Let's begin with the starting design, a helical minibinder of 88 residues, and its target, the mRNA interferase MazF from Pseudobutyrivibrio.

Target sequence: MKEFYQGDIIKINGFGNVFLIVSKNAFIKERKMFHVSPIVNTDLINPMNIPINGVEGTEGTVICEEIKLIDPVARVCNKVDRINYWSIINISDAIQGMFEYD

Starting design: EYERLRRELEGIFDENEDFLKEFLSEDQLELVRDALENGEDMDEIFGENPDLQAAFKAMGKSRRGKRVLRRMARTHRLLPRALAEMQQ

Structure prediction before any mutation:
């Protein structure tokens, strides 16, 4: 069985871009599903579009406002890279901030 | 906005000095402070300083550490846009 973790960059069969797993590991372990945000090539600068460099060389921008729930039993997913812990903190903060109440 | 974010960043380090020193050496603390204040690419900083990742992971295990790290990341993320807006 493949294991997936927060901060993994994955290829999902049927999509042209790669995705970042944004769900925390406890959620993934319990639910056997995870949330992803796409990684795209863009020059857009804003707090919700965050440039990253994967440890294996992936370059791109995470679109934090776009979030999908993925069932890895229903979709073929393969890990291709991962981000460092700073980027995990940064992206997690951006997503949490999007869902704060006023 | 730019000046407020600069003060926020300074406040993080001033308010949490003893806590941060539990996880970071004085050299590491100065490196992180300077990198954040100057808007440096933190992916490059972590890549060049692998011991920082271990220290930040240890710090992030506590509720206080999570809050401090989030404040750092948020402030660093907002500074470049605020600077660009001020210079227009």
């Amino acid at each position: 069985m493949k294991e997936f973790y927060q901060g993994d960059i994955i290829k999902i069969n049927g999509f042209g871009n790669v995705f970042l797993i944004v769900s925390k590991n406890a959620f993934i372990k319990e639910r056997k599903m995870f949330h992803v945000s796409p990684i795209v090539n863009t020059d857009l600068i804003n707090p919700m579009n965050i440039p990253i460099n994967g440890v294996e060389g992936t370059e791109g921008t995470v679109i934090c406002e776009e979030i999908k729930l993925i069932d890895p039993v229903a979709r073929v997913c393969n890990k291709v890279d991962r981000i460092n812990y700073w980027s995990i903190i940064n992206i997690s903060d951006a997503i949490q901030g999007m869902f704060e109440y006023d | 906005e730019y000046e407020r974010l600069r003060r926020e960043l300074e406040g993080i380090f001033d308010e949490n000095e003893d806590f941060l020193k539990e996880f970071l050496s004085e050299d590491q603390l100065e490196l992180v402070r300077d990198a954040l204040e100057n808007g440096e690419d933190m992916d490059e900083i972590f890549g060049e300083n692998p011991d920082l990742q271990a220290a930040f992971k240890a710090m992030g295990k506590s509720r206080r550490g999570k809050r401090v790290l989030r404040r750092m990341a948020r402030t660093h993320r907002l500074l470049p846009r605020a600077l660009a807006e001020m210079q227009q």

The structures and binding effects here were all computed, not measured, and may be mistaken.

The binder sat against a target helix carrying Y85, W86, I89, N90 and D93. Binder residues L36, M42, F46, F56, M72, A73 and H76 surrounded the target's W86. To one side, the binder's D43 hydrogen-bonded to target N53, N84 and S87. To the other, its fifth helix ran past target D93 to the loop holding P47. This design was our first running best.

## Trial 1: K57D/L78I/R81E

Before these substitutions, the binder's K57 lay against target Y85, while L78 and R81 rested on target P47. What the trio did to predicted binding was weaken it sharply. Positions 78 and 81 still met P47, but D57 only grazed Y85, and the binder's R70 lost target Q96. Two positive side chains had turned negative near an acidic stretch of target, which may have hurt, though no single substitution could be blamed.

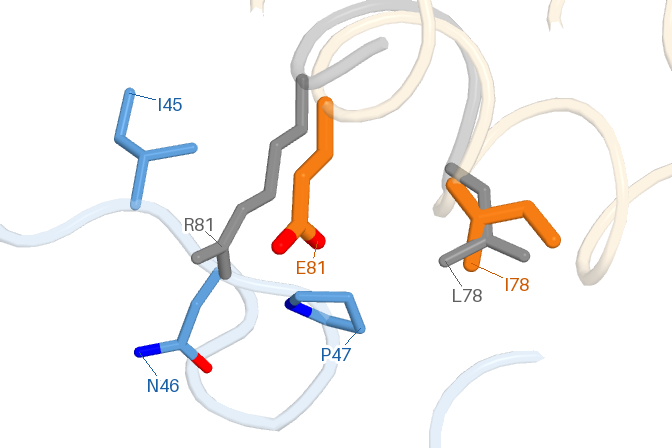
Binder substitutions R81E and L78I beside target I45, N46 and P47, with old side chains gray, new ones orange and target residues blue. Here and below, any dashes link polar atoms that lie close in one sampled model; only those that persist from model to model count as bonds in the text.

## Trial 2: F56Q/A73V/R77Y

The binder's F56 touched target Y85 and W86, and A73 touched W86 and N90. R77 reached widely, meeting target P47, I50 and A94, hydrogen-bonding to N90 and forming a salt bridge with D93. This form of the binder was predicted to grip far less tightly. No reliable bound structure emerged. Losing both an aromatic contact and the arginine's polar network was a plausible cause.

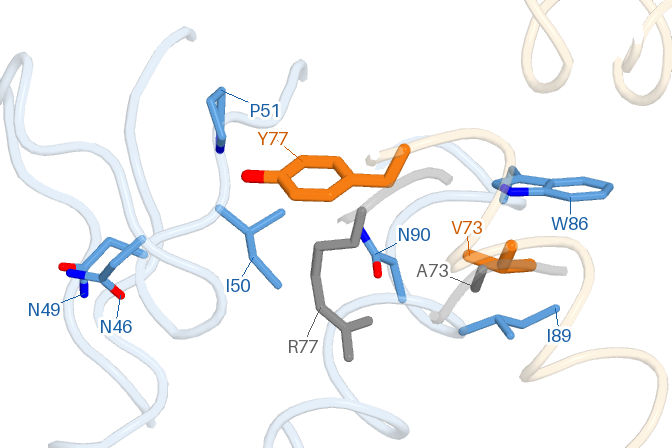
R77Y and A73V near target I50, W86, I89 and N90.

## Trial 3: A73V

Now take A73V alone, at the binder alanine facing target W86 and N90. Computed binding strength seemed lower than for the running best. Valine kept both neighbors and added target I89, so an extra contact was no guarantee of a better fit. The helices probably approached too closely here for a branched side chain.

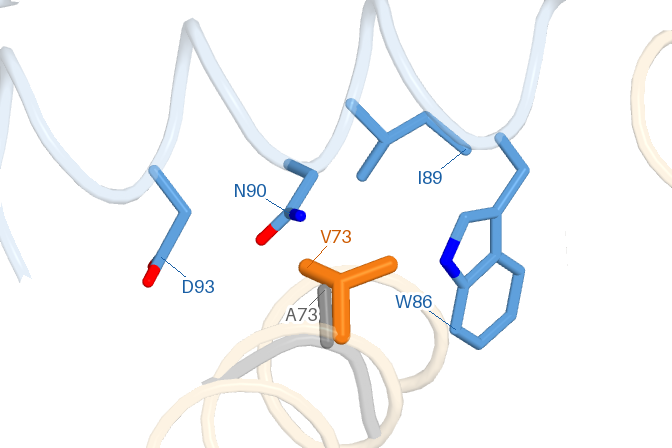
A73V with target W86, I89, N90 and D93.

## Trial 4: L36D/D43T/F46L

The binder's L36 and F46 flanked target W86, and D43 bonded to target N53, N84 and S87. The variant was predicted to bind much worse, and it could not be placed with confidence. Putting a charge beside the tryptophan while shrinking another of its neighbors may have spoiled that greasy pocket.

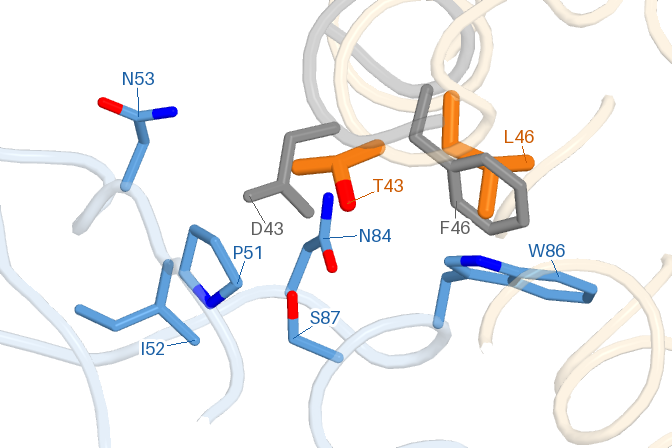
D43T and F46L near target N53, N84, W86 and S87.

## Trial 5: F56Y/A73M/L78V

Here the binder's F56 had contacted target Y85 and W86, A73 had faced W86 and N90, and L78 had met P47. The modelled effect of these substitutions was to weaken binding. Y56 lost Y85, while M73 spread to target I89 and D93, and the binder's L69 and R70 gave up contacts along that same helix. Crowding by methionine would fit, although it was not tested alone.

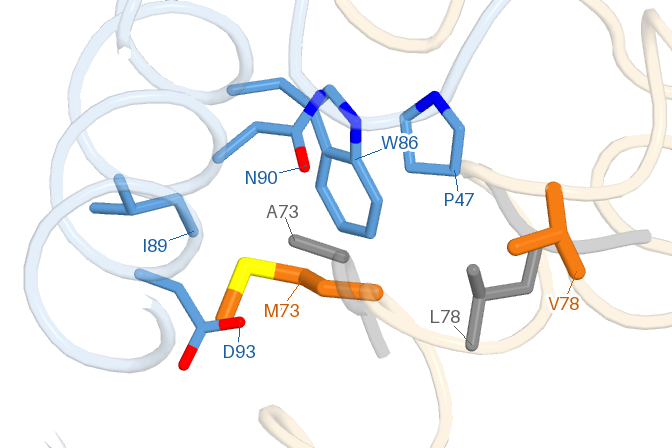
A73M and L78V with target P47, W86, I89, N90 and D93.

## Trial 6: L78F

The binder's L78 touched only target P47. The L78F form was predicted to grip about as tightly as the running best, and was not carried forward. Phenylalanine also lay against P47, with small gains and losses elsewhere. This edge position apparently had room for a ring but little to offer it.

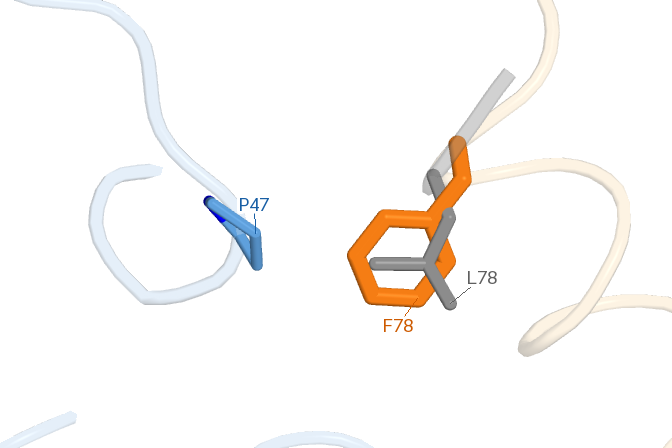
L78F beside target P47.

## Trial 7: R74L/H76K/L78F

Next, L78F, at the contact with target P47, was joined by substitutions at the binder's R74, which touched target D93, and H76, which bordered target W86. Predicted binding strength fell far below the running best, and the binder found no convincing placement. Since L78F alone had been tolerated, suspicion fell on removing a positive charge near D93, replacing the ring beside W86, or both.

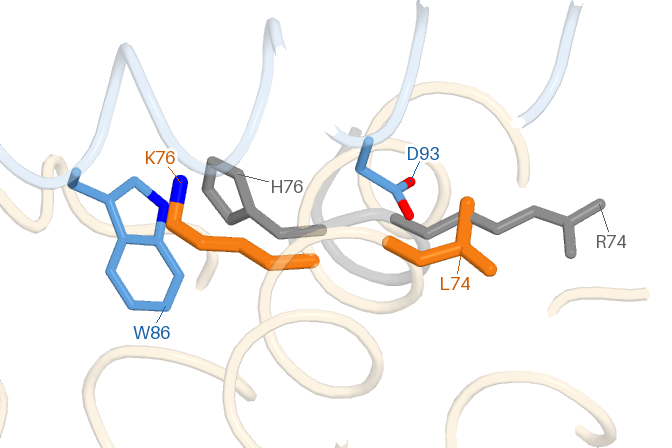
R74L and H76K with target W86 and D93.

## Trial 8: F56Y/A73N/R74N

The binder's F56 and A73 both lined target W86, with R74 alongside target D93. This variant was expected to bind much worse. Its position on the target was uncertain, leaving no contacts to interpret. A larger, polar residue at 73 might have fitted poorly against the tryptophan, but the other substitutions could have contributed.

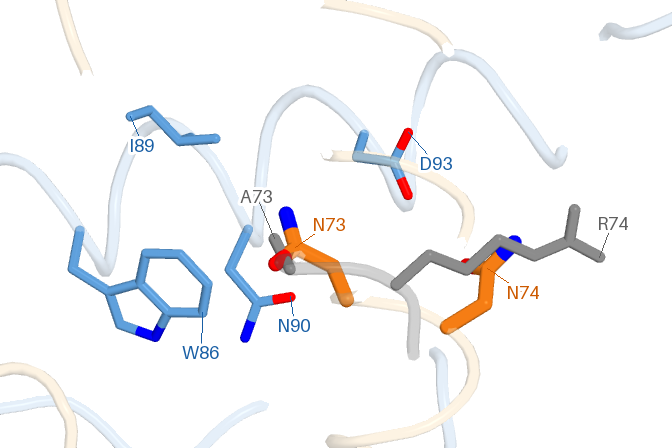
A73N and R74N near target W86, I89, N90 and D93.

## Trial 9: D41N/F56L/R70W

The binder's D41 just brushed target N53, and F56 lay against Y85 and W86. R70 made a salt bridge with target D93 and a hydrogen bond to Q96. What these substitutions did to computed binding was weaken it greatly. N41 had no lasting contact, L56 lost W86, and W70 leaned on Q96 without either polar link. The binder's R77 also lost its hydrogen bonds to target N90, suggesting that the damage had spread.

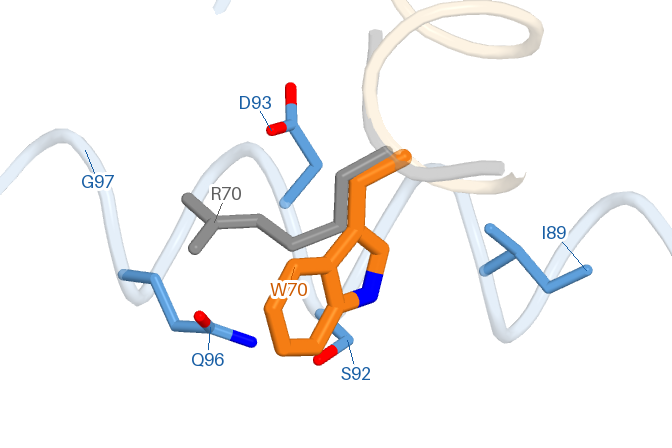
R70W near target I89, D93 and Q96.

## Trial 10: D43Y

The binder's D43 bonded to the target's N53 backbone and to N84 and S87. The D43Y form gripped less tightly in the prediction. Tyrosine lay against N53 and N84 and found the backbone of target G54, but the bonds to N53 and S87 disappeared. This polar nook seemed better suited to a compact hydrogen-bonding group.

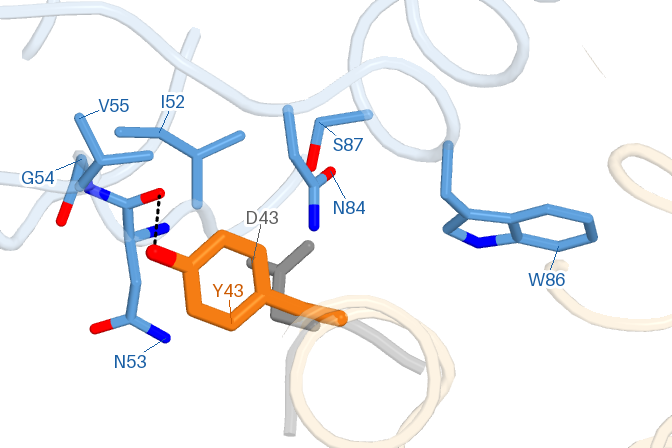
D43Y among target N53, G54, N84 and S87.

## Trial 11: A73Y

We return to the binder's A73, tucked against target W86 and N90. Modelled binding strength for A73Y was far lower than for the running best. No trustworthy complex formed. With valine already unfavorable, the simplest reading was that a large ring left the helices no room to meet.

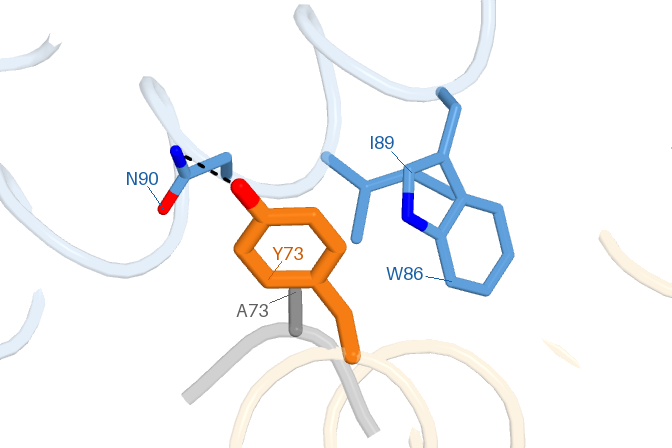
A73Y with target W86, I89 and N90.

## Trial 12: F56Q/L69I/R70A

The binder's F56 covered target Y85 and W86, L69 met I89, and R70 held D93 and Q96. The variant was predicted to bind far worse, with no dependable arrangement on the target. Giving up the aromatic ring and the arginine together could have explained this, and the effect of L69I remained hidden.

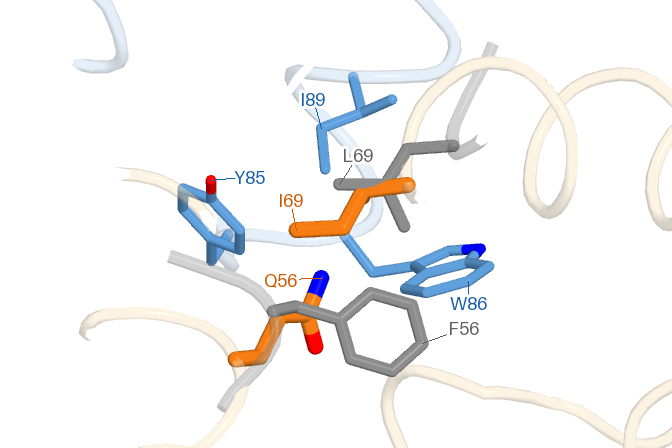
F56Q and L69I near target Y85, W86 and I89.

## Trial 13: G47N

The binder's G47, in its third helix, made no lasting contact with the target. What G47N did to predicted binding was strengthen it, and this became the running best. The asparagine hydrogen-bonded to target N84 and the backbone of N53, while the binder's D43 gained contacts with target I52, N53 and N84. An amide can both donate and accept hydrogen bonds, which probably suited this polar patch. Replacing glycine may also have steadied the helix.

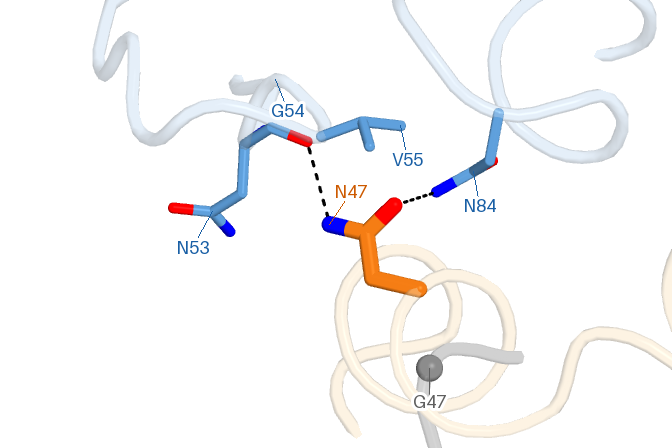
G47N with target N53, G54, V55 and N84.

## Trial 14: E44L

With G47N in place, we come to the binder's E44, which only skimmed target N53. The E44L form was computed to grip about as tightly, so the running best stood. Leucine made fuller contact with N53, but a greasy side chain probably gained little from a polar neighbor.

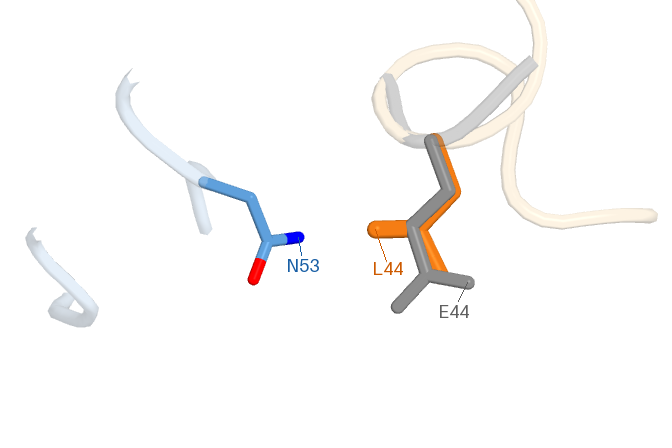
E44L beside target N53.

## Trial 15: L69Q/R77A/R81K

The binder's L69 touched target I89, R81 touched P47, and R77 spanned P47, I50, N90, D93 and A94. Predicted binding strength was far lower than for the running best. Q69 bonded to target Y85 instead, and neither A77 nor K81 stayed in contact. That end of the interface had largely let go, most plausibly through losing R77, although it was never changed alone.

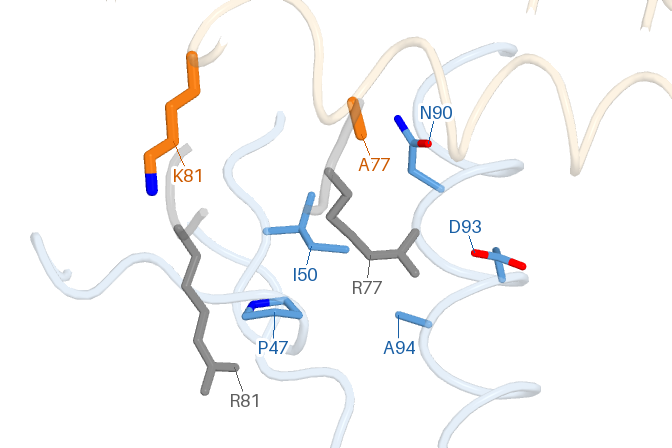
R77A and R81K near target P47, I50, N90, D93 and A94.

## Trial 16: L36M/D43E/F56L

The binder's L36 and F56 bordered target W86, with F56 also on Y85, while D43 sat among I52, N53, N84 and S87. This variant bound worse in the prediction. M36 and L56 kept their partners and E43 kept much of the hydrogen bonding, but the binder's M72 and H76 came away from W86. Even conservative substitutions, it seemed, could together loosen the fit around the tryptophan.

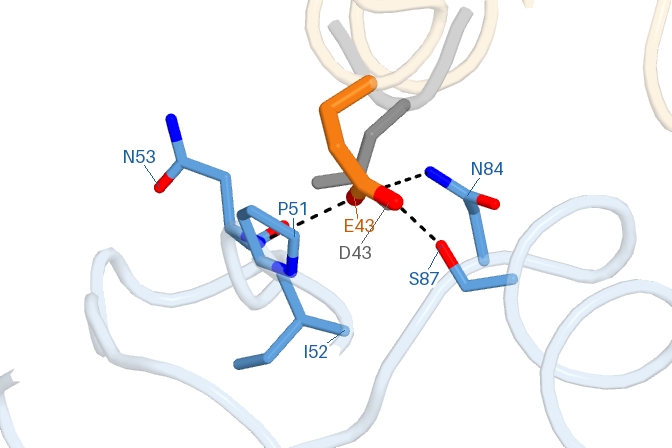
D43E among target I52, N53, N84 and S87.

## Trial 17: D43S/E44L/L69I

The binder's D43 bonded to target N53, N84 and S87, E44 grazed N53, and L69 met I89. The predicted effect of these substitutions was stronger binding, and all three were carried forward. Serine retained hydrogen bonds to those same partners, reaching N84 through its own backbone. L44 only brushed N53, and I69 stayed on I89. The contacts did not explain the gain, especially as the binder's R70 and R77 lost some. E44L alone had been neutral, hinting at D43S, L69I or the combination.

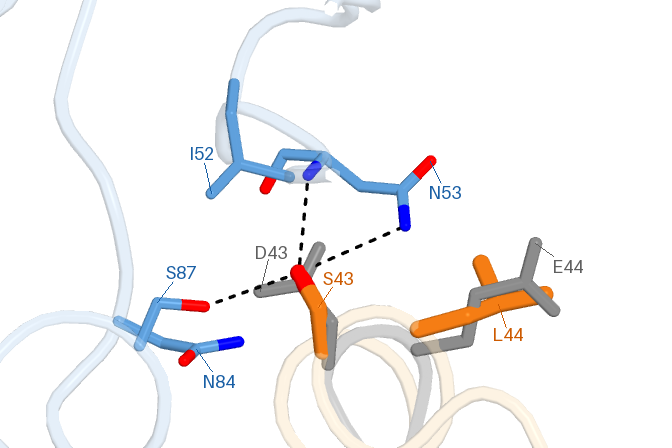
D43S and E44L near target I52, N53, N84 and S87.

## What the target wanted

The best design overall carried D43S/E44L/G47N/L69I and was predicted to bind far better than the start.

Final design: EYERLRRELEGIFDENEDFLKEFLSEDQLELVRDALENGEDMSLIFNENPDLQAAFKAMGKSRRGKRVIRRMARTHRLLPRALAEMQQ

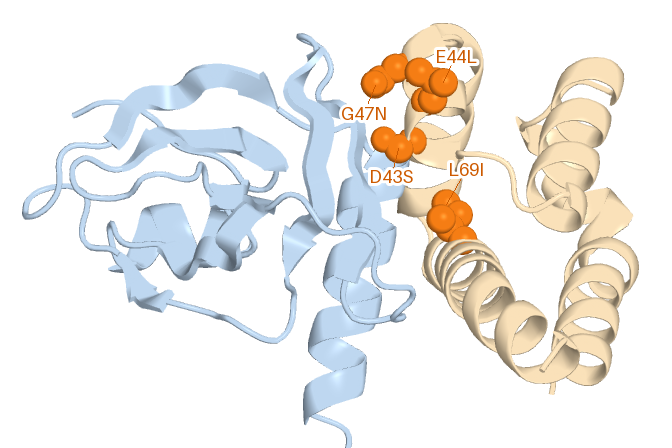
The whole final complex, with the target pale blue, the binder pale orange and side chains that differ from the start as orange spheres.

So what should we take away? The predictions favored enclosing target W86 with the binder's L36, M42, F46, F56, M72 and H76, with F56 also covering target Y85. They favored alanine at binder position 73, where every larger residue tried, alone or in company, went with weaker predicted binding.

At the target's N53, N84 and S87, they favored compact hydrogen-bonding side chains: asparagine at binder position 47, the only isolated gain, and serine or aspartate at 43. Further along, they favored leucine or isoleucine at binder position 69 against target I89, R70 toward target Q96, and R77 linking target P47, N90 and D93. Binder positions 44 and 78 tolerated the hydrophobic substitutions tried alone.

The clearest thing to avoid was bulk at binder positions 73 and 43. On the less certain evidence of combined substitutions, the predictions also argued against replacing F56, placing new charge beside target W86, or removing the arginines facing the target's acidic helix.